The target is a glutaredoxin-like protein from Lichtheimia: MASRAITLTLFSSSTCSLCTTAKDAILKVQKHYPFQLSVVDIHKPECPKEFADKYIFDIPVVHLNDQFLTQHRVKEDKLLDALKKYAATGVVNKIPS

The starting design is a 63-residue minibinder: GEPNVPPNMYWPENPEEDTIEGVFYYPKGSEEGRRKAERMADRAERVLKKKYPDYEIEITIEQ

Computed backbone of the complex, before any changes:
């Protein structure tokens, strides 16, 4: 099957303790599953205003290839499962919070 | 919205817990900073209560 390139975007901020926990979980999964990680601070100008406004009280928020995947907390086993399903089907299966 | 340091939001880990906690910080000795933190905390509470009606919302401010 053709390999699908994966980029995860973590919407974050410097004051967000759960964002640090989520980033650590994502990096642990990355040790065993290939993808690119982009970390975006919602308070910096490179974050689109639409997402900064939408996610201000909901970070951490993770997008898979620009589609919403999960928010609030990231679980390693659920993230890995969603990545495998995306690689197999091209469909992003949202992870319940 | 308004450019501001967001709260440190804590979402419950366990499904039995129903409290969202948040903290806005303000500079020590800054009355203007304190008032801004109070306004943002009030806004956060209103937005979160509407978006997540089944949760208890506890937003505080700290130096």

The site comprises target loop residues, including Thr15, His43, Phe57, Asp58, His72 and Arg73, together with the helical Ser17 and Leu18. The binder meets it with its first strand, its first helix and the loop after each. No experiment underlies these structures or outcomes; all are predictions. Each step changes the binder and is compared with the reference, the best design so far.

## Step 1: positions 10 and 11

Tyr10→Lys/Trp11→Ser is predicted to hurt binding severely. In the reference, Tyr10 on the first strand rests against target Leu18 and hydrogen-bonds to Arg73, while the loop residue Trp11 covers target Leu18 and His72. The variant cannot be placed reliably, possibly because so much nonpolar surface is removed.

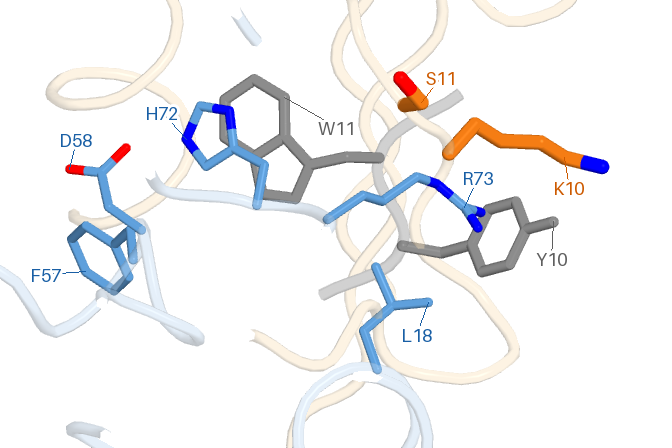
Tyr10→Lys/Trp11→Ser is overlaid on the reference pose, with old side chains gray, new ones orange and target Leu18, His72 and Arg73 blue. Only one of the repeated predictions is pictured each time, with dashes for its possible hydrogen bonds; the description keeps to bonds found in a majority of the models.

## Step 2: positions 4 and 12

Asn4→Tyr/Pro12→Trp gives a modelled affinity that is greatly compromised. The original loop residues only graze target His43 and Arg73, respectively. No dependable binding mode emerges, which such marginal contacts do not explain.

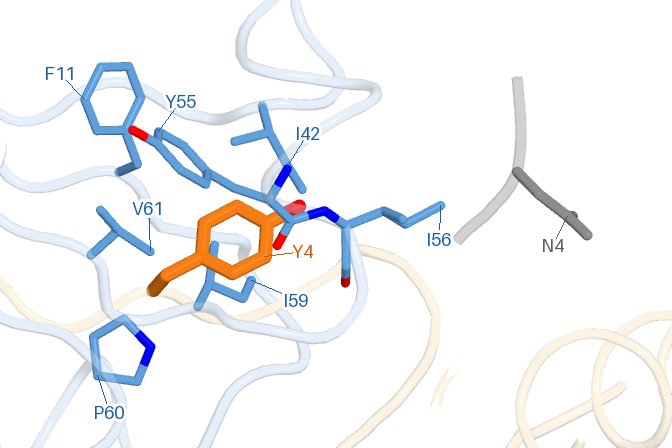
Asn4→Tyr is overlaid on the reference pose near target Ile42, Tyr55 and Ile56.

## Step 3: positions 9 and 12

Met9→Val/Pro12→Asp appears highly detrimental to predicted binding. Met9 reaches from the first strand to target Phe57, and the shorter valine may fall short. The variant's placement is uncertain, however, and losing the rigid proline could also matter.

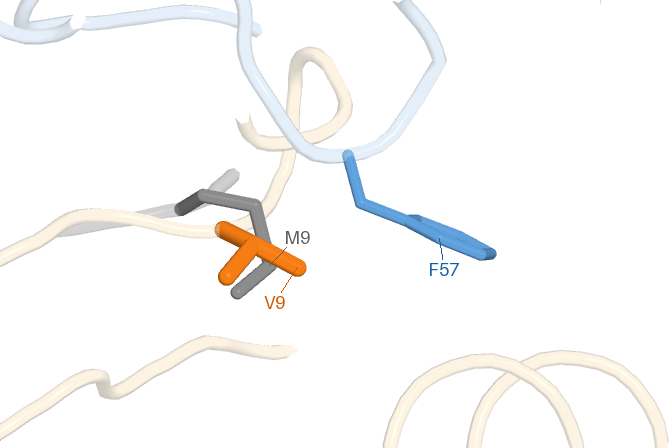
Met9→Val is superimposed on the reference pose beside target Phe57.

## Step 4: positions 8 and 11

With Asn8→Trp/Trp11→Ile, interaction is expected to be strongly disfavoured. Asn8 on the strand lies against target Thr15 and hydrogen-bonds to the backbone and side chain of Ser17. Tryptophan may be too bulky for this polar spot, but Trp11 is also lost, and no reliable complex is obtained.

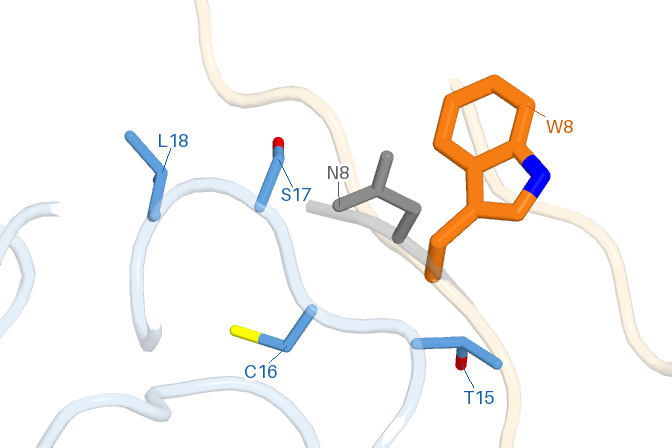
Asn8→Trp is shown with target Thr15, Cys16, Ser17 and Leu18.

## Step 5: positions 11 and 13

Trp11→His/Glu13→Trp sharply impairs computed binding and leaves the binder's position unresolved. The changes shrink the ring that covers target Leu18 and His72 and remove an acidic loop residue beside the target's basic Arg73. Either could be responsible.

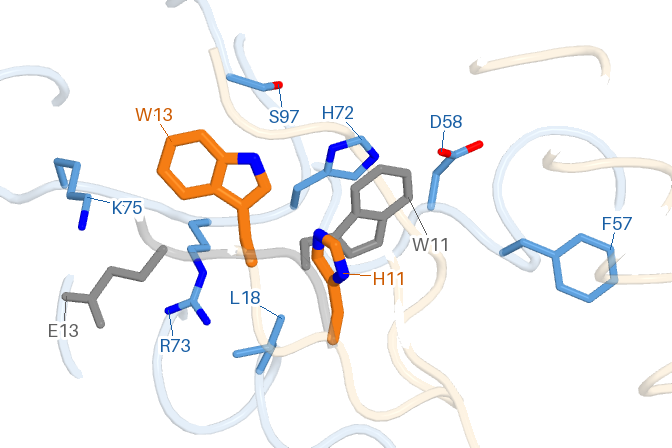
Trp11→His/Glu13→Trp is overlaid on the reference pose with target Leu18, His72 and Arg73.

## Step 6: positions 10 and 11

For Tyr10→Phe/Trp11→Arg, predicted binding strength shrinks greatly. Phenylalanine lacks the hydroxyl for hydrogen bonding to target Arg73, and arginine would bring a like charge near that residue. Without a trustworthy structure, both explanations remain tentative.

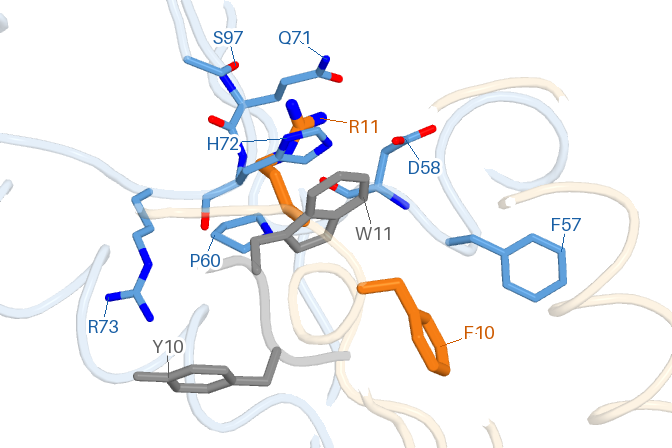
Tyr10→Phe/Trp11→Arg is superimposed on the reference pose with target Asp58, His72 and Arg73.

## Step 7: positions 6 and 10

Pro6→Leu/Tyr10→Leu seems to help modelled binding, and this variant becomes the reference. Pro6 on the strand contacts target Ser13 and His43, whereas Leu6 meets Thr15 and His43. Leu10 gives up the hydrogen bond to target Arg73 and only brushes Ser17 and Leu18, and binder Val47 leaves target Phe57. The tyrosine's hydrogen bond thus looks dispensable, although neither change can be credited alone.

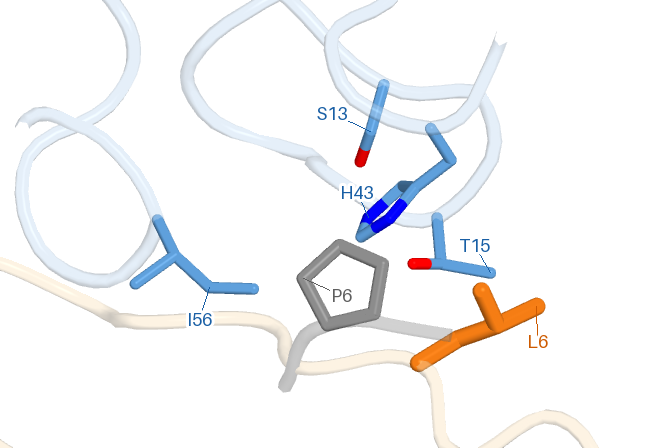
Pro6→Leu is shown with target Ser13, Thr15, His43 and Ile56.

## Step 8: positions 9 and 24

Met9→Lys/Phe24→Tyr gives a much lower predicted affinity. Met9 and the second-strand Phe24 both lie against target Phe57, but Tyr24 scarcely reaches it, and Lys9 merely skims target Ser17. Binder Leu10 and Val47 pick up contact with Phe57, while the first strand loses hydrogen bonds to target Thr15. Added charge and polarity probably suit the hydrophobic surroundings of Phe57 poorly.

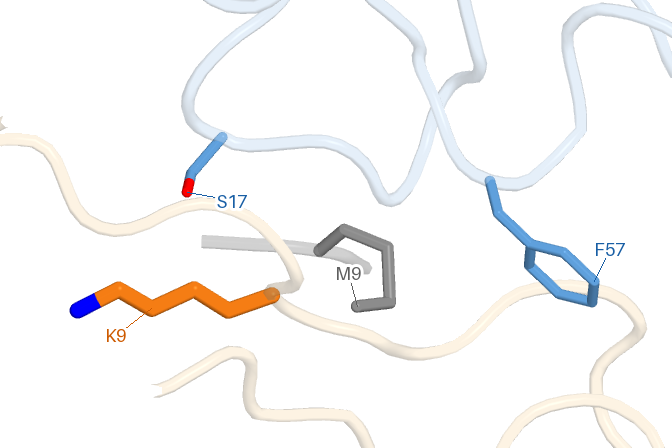
Met9→Lys is shown with target Ser17 and Phe57.

## Step 9: positions 6 and 44

Leu6→Val/Ala44→Pro appears detrimental to computed binding. Val6 still meets target Thr15 and His43, and Pro44 still meets target Phe57. However, binder Met40 loses Phe57, and binder Pro7 shifts to that ring from target Ile56. Proline, which lacks an amide hydrogen, may distort the first helix.

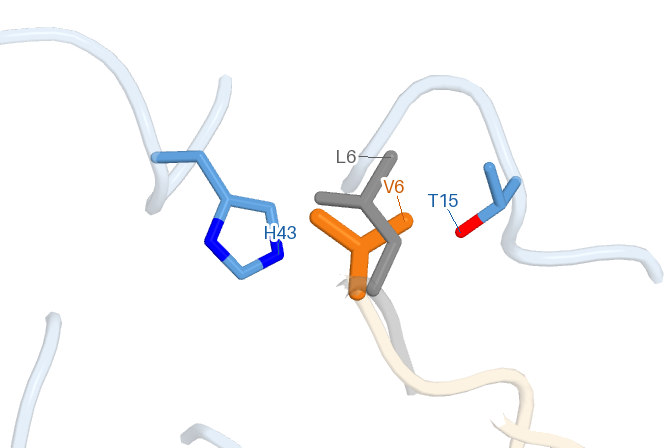
Leu6→Val is shown with target Thr15 and His43.

## Step 10: positions 10 and 48

With Leu10→Arg/Leu48→Ala, interaction is predicted to be heavily disfavoured, and no convincing arrangement is found. Shortening the helical Leu48 probably uncovers part of target Phe57, while arginine puts a long, charged side chain where Leu10 lightly touches target Ser17 and Leu18.

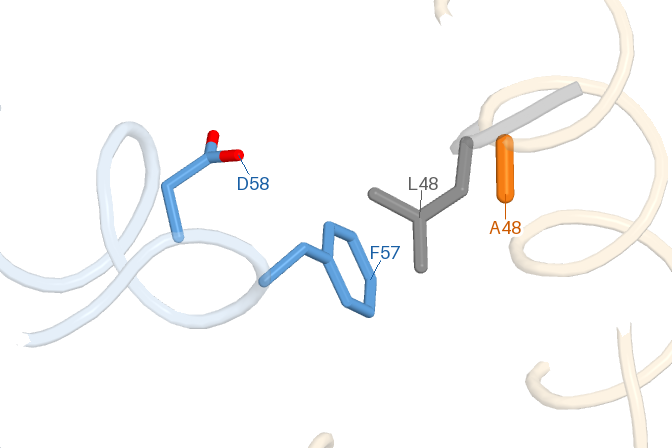
Leu48→Ala is shown with target Phe57 and Asp58.

## Step 11: positions 11 and 25

Trp11→Tyr/Tyr25→His severely impairs modelled binding. Trp11 covers target Leu18 and His72, whereas Tyr25 on the second strand hardly reaches target Thr15. The variant cannot be positioned with confidence, and the loss cannot be assigned to either change.

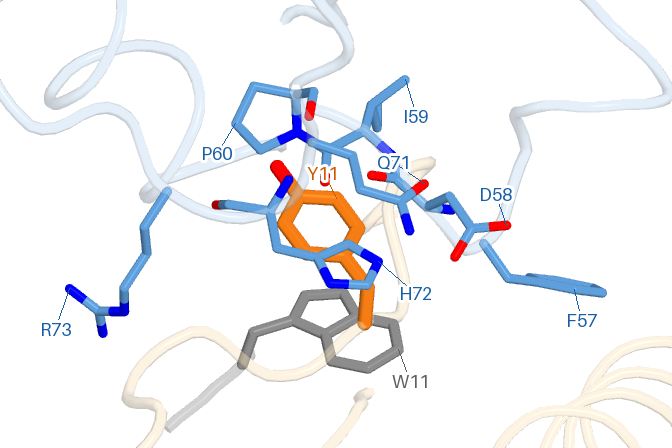
Trp11→Tyr is overlaid on the reference pose with target Phe57, Asp58, His72 and Arg73.

## Step 12: positions 8 and 10

For Asn8→Asp/Leu10→Val, predicted binding strength grows, and both changes are carried forward. Asp8 loses the asparagine's hydrogen bond to the target Thr15 backbone but keeps those to Ser17 and fits against Thr15, Cys16 and Ser17. A carboxylate plausibly suits the exposed amides at the start of this target helix. Val10, whose branched shape favours strands, sits against target Leu18, which leucine only grazes.

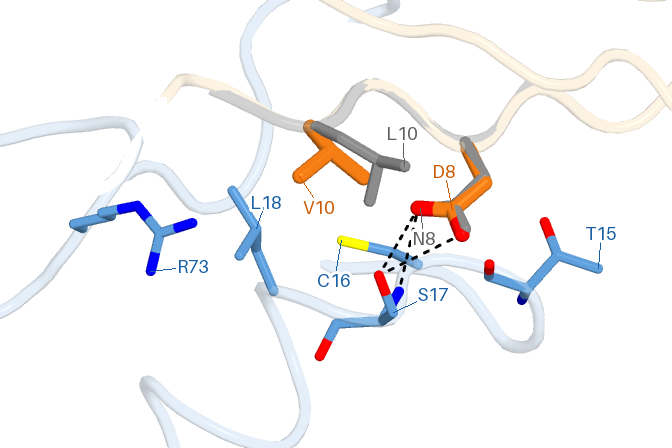
Asn8→Asp/Leu10→Val is shown with target Thr15, Cys16, Ser17 and Leu18.

## Step 13: positions 7 and 52

Pro7→Gly/Tyr52→Phe is expected to hurt binding badly. Tyr52, just beyond the helix, hydrogen-bonds to target Asp58, Gln71 and His72, whereas phenylalanine retains only contact with His72. Gly7 keeps the backbone hydrogen bond to target Thr15 but loses Ile56. Both the missing hydroxyl and a more flexible strand could contribute.

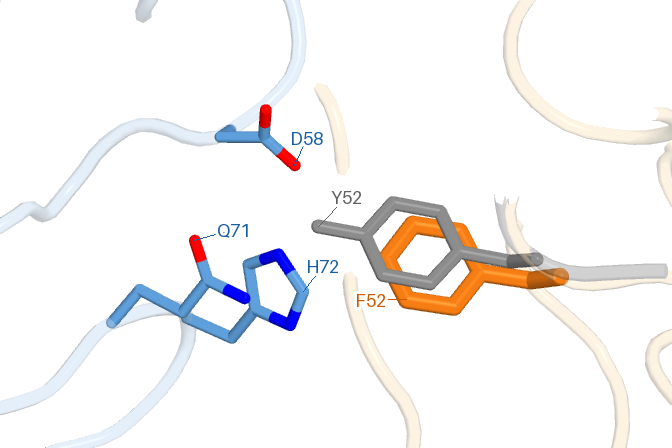
Tyr52→Phe is shown with target Asp58, Gln71 and His72.

## Step 14: positions 6 and 11

Leu6→Tyr/Trp11→Tyr gives an improved computed affinity and becomes the reference. Tyr6 keeps the contacts with target Thr15 and His43. In the outgoing reference, Trp11 lies against target Phe57, Asp58 and His72 and hydrogen-bonds to His72. Tyr11 instead contacts target Leu18 and His72 and hydrogen-bonds to Asp58 and the Phe57 backbone, preserving its own backbone bond to Arg73. Binder Glu13 also gains a salt bridge to target Arg73.

The hydroxyl may suit this polar edge, yet the same change accompanies a large loss in step 11, so its partner change or the surrounding sequence probably matters.

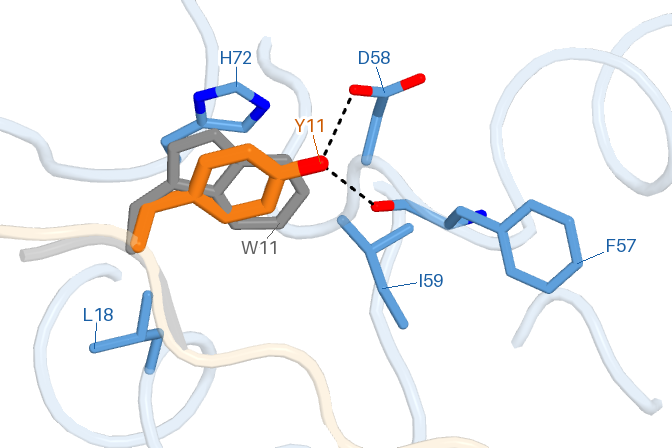
Trp11→Tyr is shown with target Leu18, Phe57, Asp58 and His72.

## Step 15: positions 6 and 43

Tyr6→Phe/Arg43→Lys appears largely inconsequential for predicted binding, and the reference stands. Phe6 meets target Thr15 and His43 as tyrosine does, suggesting that the hydroxyl adds little. On the helix, Arg43 only skims target Phe57, and Lys43 makes no persistent contact.

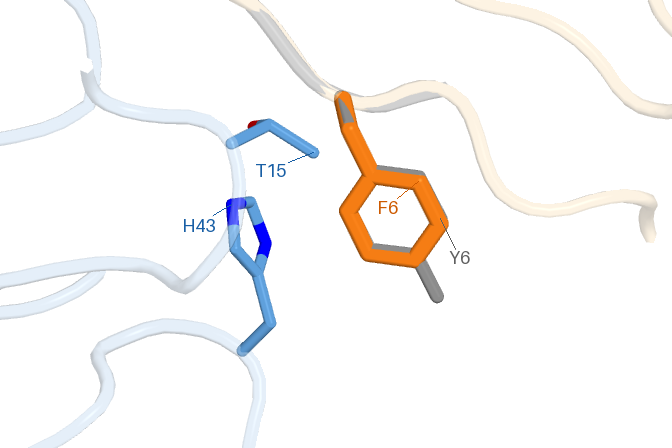
Tyr6→Phe is shown with target Thr15 and His43.

## Step 16: positions 6 and 11

With Tyr6→His/Tyr11→Arg, the modelled interaction is strongly disfavoured. His6 keeps target Thr15 but loses His43. Arg11 touches only target Leu18, without the tyrosine's hydrogen bonds or any salt bridge to target Asp58. Binder Pro7 and Val10 also lose their nonpolar contacts, which suggests a poorer fit along the strand.

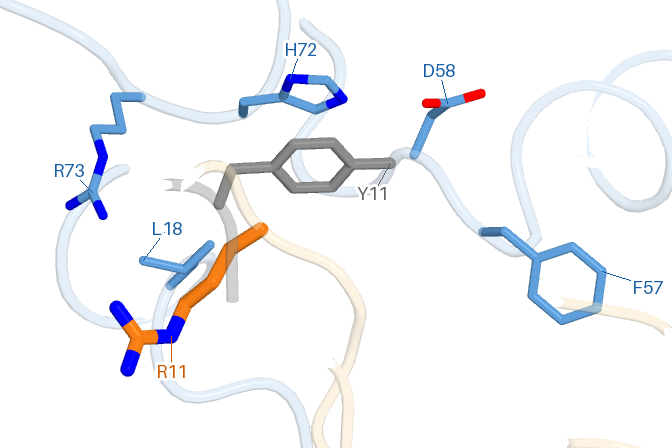
Tyr11→Arg is shown with target Leu18, Phe57, Asp58, His72 and Arg73.

## Step 17: positions 13 and 44

Glu13→Ala/Ala44→Glu greatly impairs predicted binding, and the binder adopts a different pose. The salt bridge to target Arg73 disappears, with Ala13 now meeting target Phe35. Glu44 has no lasting target contact, perhaps because a larger, charged residue cannot take the alanine's place against target Phe57.

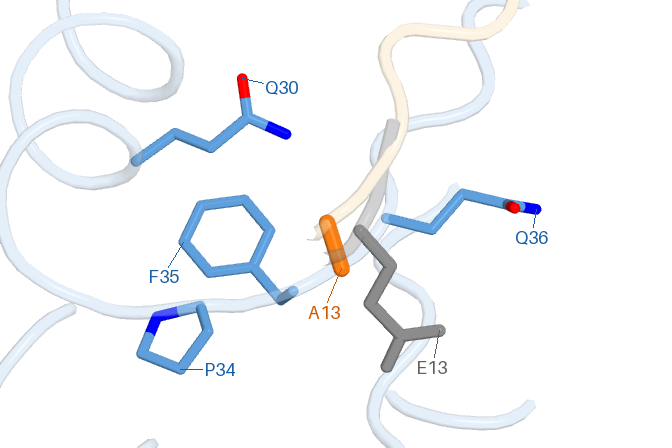
Glu13→Ala is shown near target Gln30, Pro34, Phe35 and Gln36, with the old binder overlaid on the new pose.

## The resulting design

The best design is that of step 14, predicted to bind far better than the start. It carries Pro6→Tyr/Asn8→Asp/Tyr10→Val/Trp11→Tyr: GEPNVYPDMVYPENPEEDTIEGVFYYPKGSEEGRRKAERMADRAERVLKKKYPDYEIEITIEQ

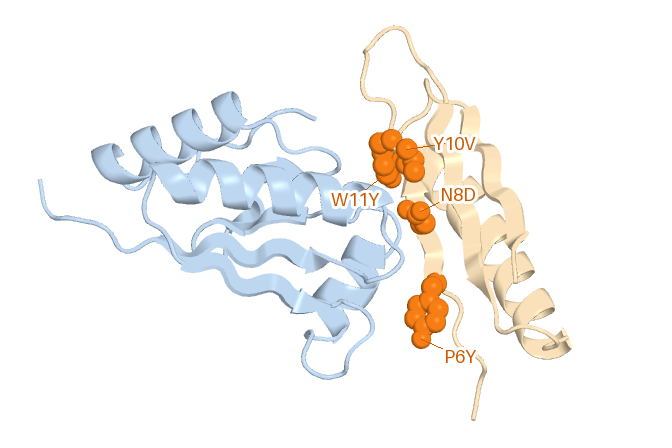
The final complex has the target in pale blue and the binder in pale orange, with side chains that differ from the start as orange spheres.

Because the changes come in pairs, preferences at single positions are inferences. The predictions favour a nonpolar surround for target Phe57, supplied by binder Pro7, Met9, Phe24, Met40, Ala44 and Leu48. Along the first strand, they favour tyrosine or phenylalanine at position 6 against target Thr15 and His43, a small hydrogen-bond acceptor such as aspartate at 8 for target Ser17, and a compact aliphatic residue at 10 against target Leu18. Binder tyrosines at 11 and 52 offer rings to target His72 and hydroxyls to target Asp58, while binder Glu13 and Lys51 pair with target Arg73 and Asp58.

The predictions argue against adding charge or removing bulk around target Phe57. In the binder, they also disfavour proline within the helix, a bulky residue at 8, basic residues at 10 or 11, and loss of the Tyr52 hydroxyl.